# Nanobody variants against the Spaetzle domain of spaetzle 3

A protein surface built mostly from strands poses a mixed chemical problem. Its exposed backbone groups and charged side chains are already well served by water, so a binder has to replace those interactions while fitting closely against the nonpolar groups among them. The site considered here, on the Spaetzle domain of Drosophila melanogaster protein spaetzle 3, combines aromatic, charged and small residues in this way.

All structures and binding outcomes described here are computed predictions, and none comes from an assay.

Target sequence: ACESKIEIVTPYWASNSAGKIRAIVNTQHFEQAIHQEVCSNTQTPRCEGECGCEQKYKWHRLLAYDPDNDCKGIFMDWFLFPSCCVCRC

Starting nanobody (VHH) sequence: EVQLVESGGGVVQPGGSLRLSCAASGFTIENYVMYWYRQAAGIERELIASIGADGSTYYVDSVKGRFTISRDNSENTMYLQMNSLRAEDTGLYYCASTDFEESGDDDVDYYWGQGTLVTVSS

Residues are numbered sequentially along each chain, not by an antibody scheme. Each design makes one swap in the template, meaning the best binder so far, and is compared with it. The first template is the starting nanobody, which cannot be placed on the target with confidence.

## 1. S56R

The prediction for S56R is unaltered, poor binding. The swap replaces a small hydroxyl side chain in the binder's CDR2 with a long, positively charged one. Neither version has a reliable placement on the target, so there are no contacts to compare, and the template keeps its serine.

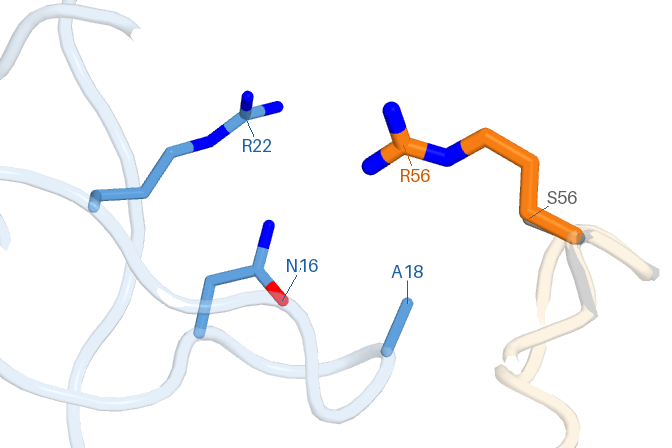
S56R with the old binder laid onto the new pose, showing the old side chain in gray, the new one in orange and target N16, A18 and R22 in blue. Only one of the repeated predictions is pictured each time, with dashes for its possible hydrogen bonds; the text goes by what most predictions agree on, which may be fewer bonds.

## 2. V108I

Once V108I is made, the binder is expected to grip the target about as weakly as the template does. Isoleucine adds one carbon to this CDR3 side chain and keeps its branched, nonpolar character. The binding geometry remains uncertain, and the swap is not carried forward.

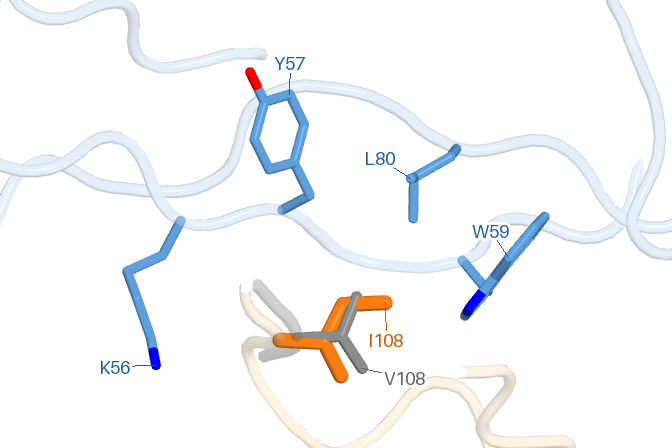
V108I shown with target K56, Y57, W59 and L80.

## 3. Y110L

With Y110L, predicted affinity stays at the same low level. An aromatic ring and its hydroxyl in CDR3 give way to a smaller aliphatic group. Without a trustworthy complex for either version, this says little about what the tyrosine contributes. The template is unchanged.

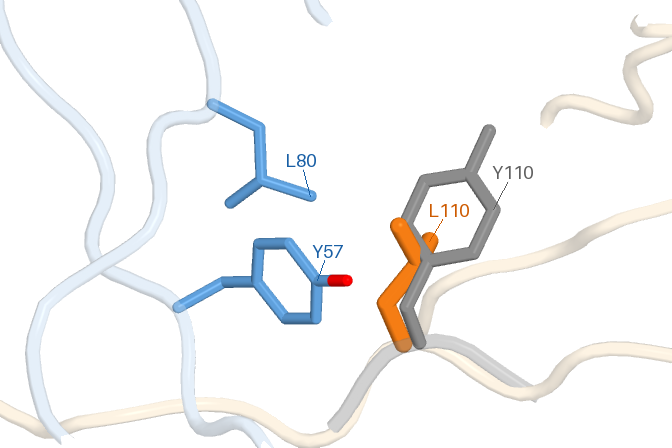
Y110L beside target Y57 and L80.

## 4. D99L

The binding outlook for D99L is likely neutral, with a prediction as poor as the template's. Leucine removes a negative charge from CDR3 and puts a hydrocarbon of similar shape in its place. The binder still has no well-defined position on the target, and the swap is dropped.

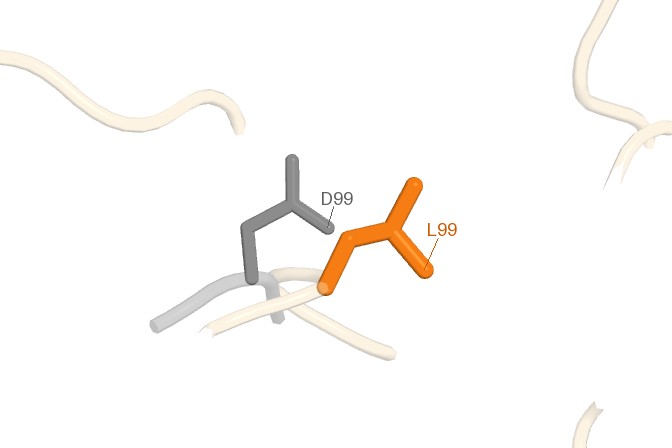
D99L in close-up, with no target residue near enough to be drawn.

## 5. D109V

If D109V is made, modelled binding remains just as poor. This swap removes a different CDR3 carboxylate in favor of a short, branched, nonpolar side chain. No contacts can be assigned with confidence before or after, and the aspartate stays in the template.

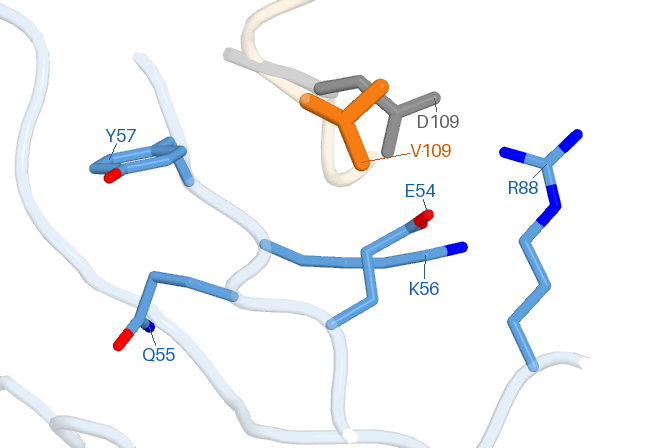
D109V shown with target E54, Q55, K56, Y57 and R88.

## 6. G104I

The computed result for G104I is no change from the template's weak binding. Replacing glycine with isoleucine adds bulk and generally narrows the conformations open to a loop, here CDR3. The predicted complex is still unreliable, so the glycine is retained.

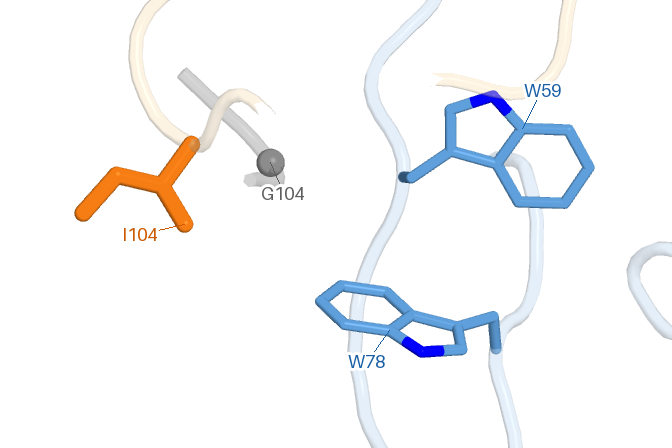
G104I beside target W59 and W78.

## 7. F100L

Once F100L is made, the binder is predicted to hold the target about as loosely as before. The CDR3 position stays hydrophobic but loses its flat ring. Neither version docks convincingly, which leaves the ring's role open, and the starting nanobody remains the template.

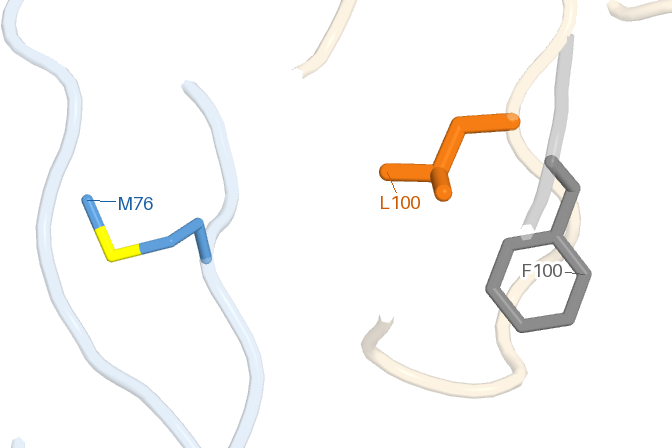
F100L near target M76, with the old binder laid onto the new pose.

## 8. V33I

With V33I, predicted affinity rises sharply. The valine version has no dependable placement, whereas the new design has a defined interface in which binder I33, in CDR1, rests against target S17 and W59.

Isoleucine reaches one carbon farther than valine. A plausible reading is that this fills a space between the target's loop serine and its strand tryptophan, burying nonpolar surface without adding a polar group that needs a partner. The I33 design becomes the template.

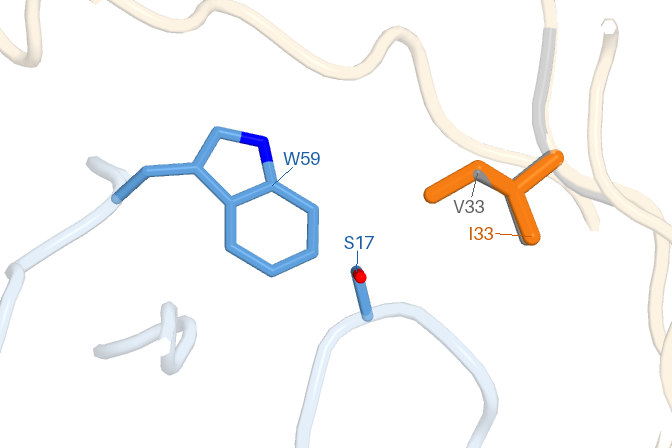
V33I with target S17 and W59, the old binder superimposed on the new pose.

## 9. E101D

The predicted outlook for E101D is neutral. Binder E101, in CDR3, only grazes target W59 and W78, and the shorter aspartate does the same, as might be expected at the rim of an interface.

Elsewhere, binder T98 gains contact with target L80 and binder F100 leaves target S17. Binder D107 gives up a salt bridge to target K58 while settling against target C84. These shifts bring no net benefit, and the template keeps E101.

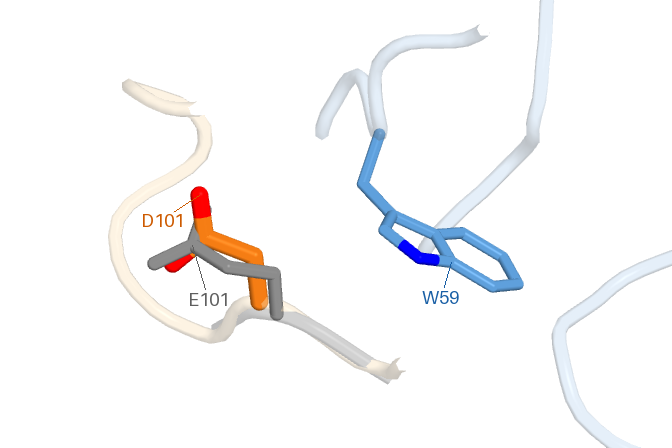
E101D beside target W59.

## 10. Y35Q

If Y35Q is made, binding is predicted to suffer. Binder Y35, in CDR1, forms a hydrogen bond to the backbone of target S17. Glutamine loses that bond and merely brushes target S15.

Nearby contacts also move. Binder S50 switches its hydrogen bond from the backbone of target A18 to that of G19, binder L47 shifts from target G19 to I21, and binder Y58 leaves target A18. Glutamine can form hydrogen bonds too, but it probably lacks the reach and rigidity with which tyrosine presents its hydroxyl. Y35 stays.

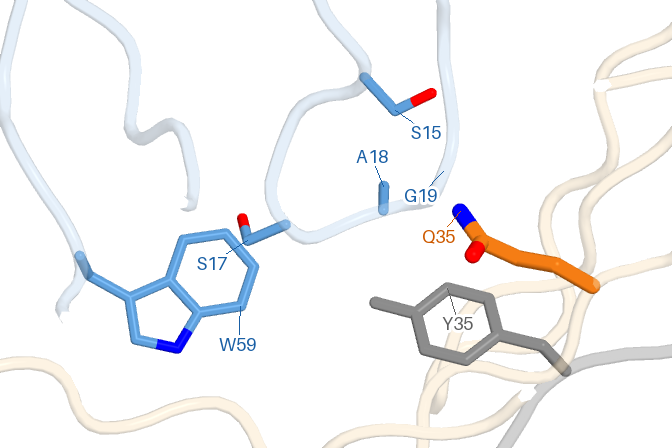
Y35Q shown with target S15, S17, A18, G19 and W59.

## 11. D99Y

The prediction for D99Y is improved binding. Both the old and the new CDR3 residue form a hydrogen bond to target W59 through their own backbone, so the contacts do not explain the gain. Losing a charge from a very acidic loop may help, or the ring may support the loop's shape. Leucine gives no benefit in design 4, but that binder lacks I33 and a reliable placement, so the two cases are not directly comparable. Y99 joins I33 in the template.

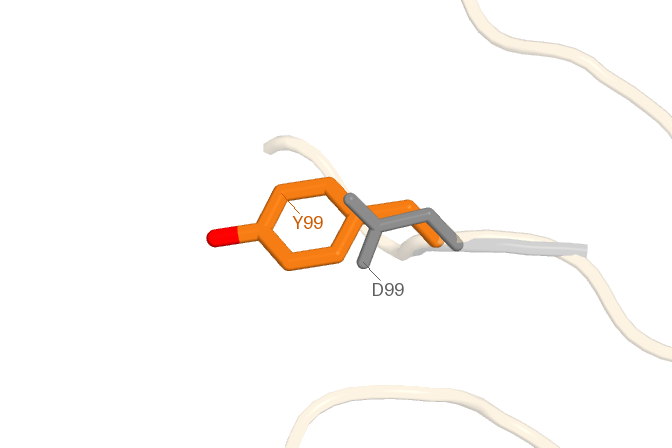
D99Y in close-up, with no target residue within drawing range.

## 12. V108Y

Once V108Y is made, the binder is expected to grip about as tightly as the template. Binder V108 pairs with target Y57 through a backbone-to-backbone hydrogen bond and also lies against that residue. Tyrosine preserves the bond but leans on target W59 instead.

Binder Y35 gains packing with target S17 and A18, as does binder E102 with target W78. In exchange, binder I33, Y58 and D109 lose packing with target W59, A18 and K56, respectively. Gains and losses appear to cancel, and the template keeps V108.

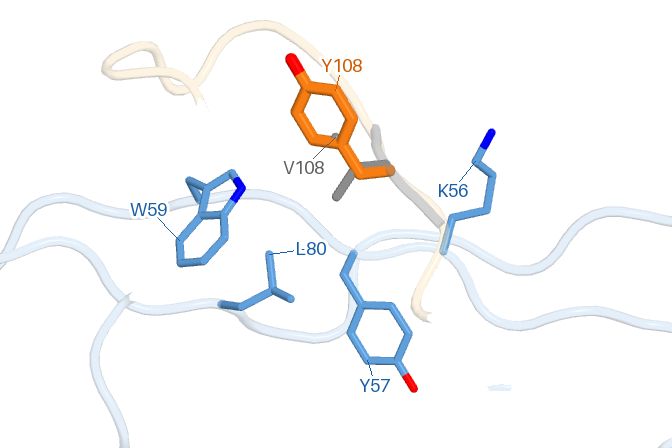
V108Y among target K56, Y57, W59 and L80.

## 13. D106E

With D106E, computed affinity increases. This CDR3 residue makes only glancing contact with target Y57 and K58 in either form, but the adjacent binder D107 now sits against target C84.

The swap keeps the charge and adds one methylene, so the benefit may be indirect, with the longer side chain letting the loop seat its neighbor better. E106 is carried forward with I33 and Y99.

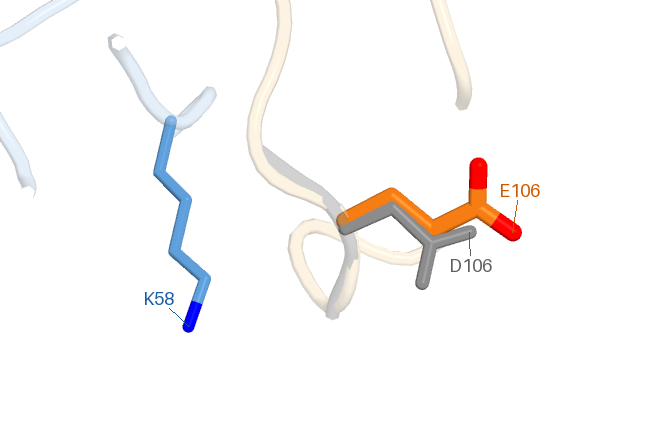
D106E beside target K58.

## 14. Y99W

The predicted binding outlook for Y99W is negative. The residue's backbone hydrogen bond to target W59 survives, and binder D107 gains a salt bridge to target K58. However, binder S50, T98 and F100 lose their packing with target A18, W59 and S17, respectively.

Since the direct contact is unchanged, the bulkier indole may be disturbing how the binder's loops sit. The template retains Y99.

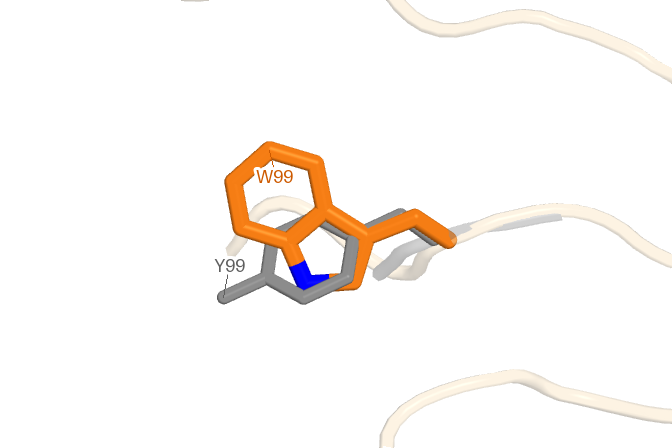
Y99W in close-up, with no target residue close enough to appear.

## 15. V108Y

If V108Y is made in the template that now carries Y99 and E106, modelled binding is weakened. As in design 12, tyrosine keeps the backbone bond with target Y57 and moves its packing to target W59. Binder D105 and D107 gain salt bridges to target K58, while binder F100, D107 and D109 lose packing with target S17, K58 and K56, respectively.

The same swap can thus be neutral in one background and harmful in another. The altered CDR3 may have less room to accommodate a ring here. V108 stays.

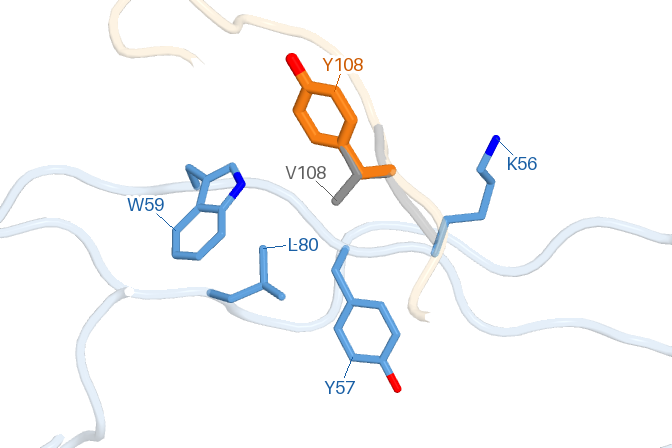
V108Y shown with target K56, Y57, W59 and L80.

## 16. E106Y

The computed result for E106Y is essentially unaltered binding. Where glutamate skims target Y57 and K58, tyrosine lies against target W59. Binder V108 also reaches that tryptophan, and binder D105 forms a salt bridge with target K58. Meanwhile, binder F100 leaves target S17, and binder D107 loses its packing with target K58 and C84.

Tyrosine does about as well as glutamate, which suggests that a negative charge is not required here. The template keeps E106.

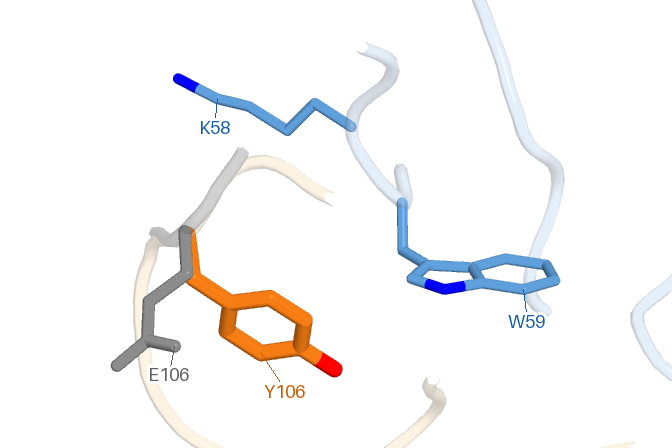
E106Y beside target K58 and W59.

## 17. V108Q

Once V108Q is made, the binder is predicted to grip far more loosely than the template. Glutamine maintains the backbone pairing with target Y57 but no longer packs against it. Binder S50 and T98 also lose packing with target A18 and W59, respectively, while binder Y58 gains contact with target G19.

Unlike tyrosine at this position, glutamine finds no substitute surface to rest on. Its polar amide is probably a poor match for this aromatic patch, which could account for the larger loss. The swap is not kept.

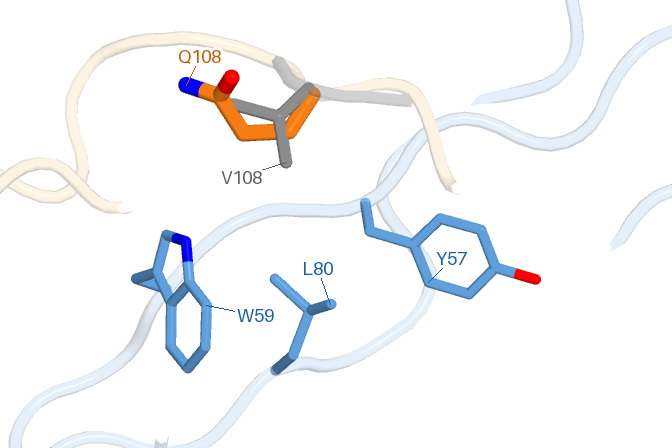
V108Q among target Y57, W59 and L80.

## The best design and what the target wants

The best design of the series is design 13, which carries V33I/D99Y/D106E. Its predicted binding is far better than that of the starting nanobody, and its interface is modelled with moderate confidence.

Final sequence: EVQLVESGGGVVQPGGSLRLSCAASGFTIENYIMYWYRQAAGIERELIASIGADGSTYYVDSVKGRFTISRDNSENTMYLQMNSLRAEDTGLYYCASTYFEESGDEDVDYYWGQGTLVTVSS

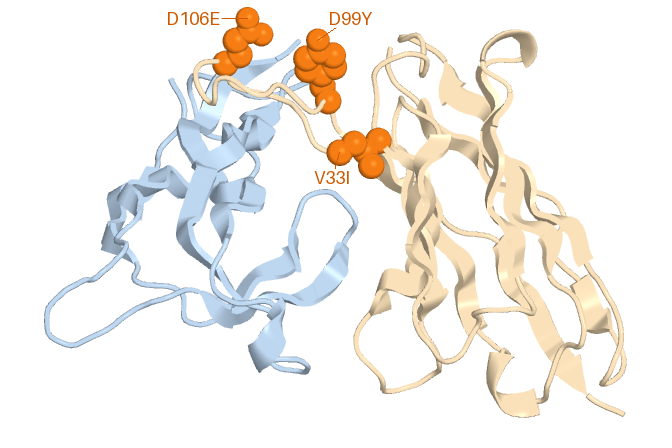
The whole final complex, with the target in pale blue, the binder in pale orange and the side chains changed by V33I/D99Y/D106E as orange spheres.

The predictions favor a binder that covers target W59 and the nearby S17–A18 loop together. Isoleucine at binder position 33 touches both and gives the one large gain. Binder Y35 and S50 supply hydrogen bonds to that loop's backbone, with tyrosine preferred over glutamine at 35, and binder L47 and Y58 pack along target A18 to K20. Binder T98 and F100 add further cover on target W59.

Along the target's strands, the predictions favor a compact nonpolar residue such as valine at binder position 108, pairing with target Y57 and packing against it. Binder Y110 lies on target Y57 and L80, binder D107 forms a hydrogen bond to target S83, and binder D109 makes salt bridges to target K56 and R88 despite the nearby like charge of target E54. Those three roles rest on the modelled structure alone, without an informative swap. At the periphery, tyrosine is favored at binder position 99, and glutamate or tyrosine at 106.

The predictions argue against glutamine at binder positions 35 and 108, tryptophan at 99 and, in the final background, tyrosine at 108. They also give no reason to trade close packing for salt bridges to target K58, since none of the designs that make this exchange improves on its template.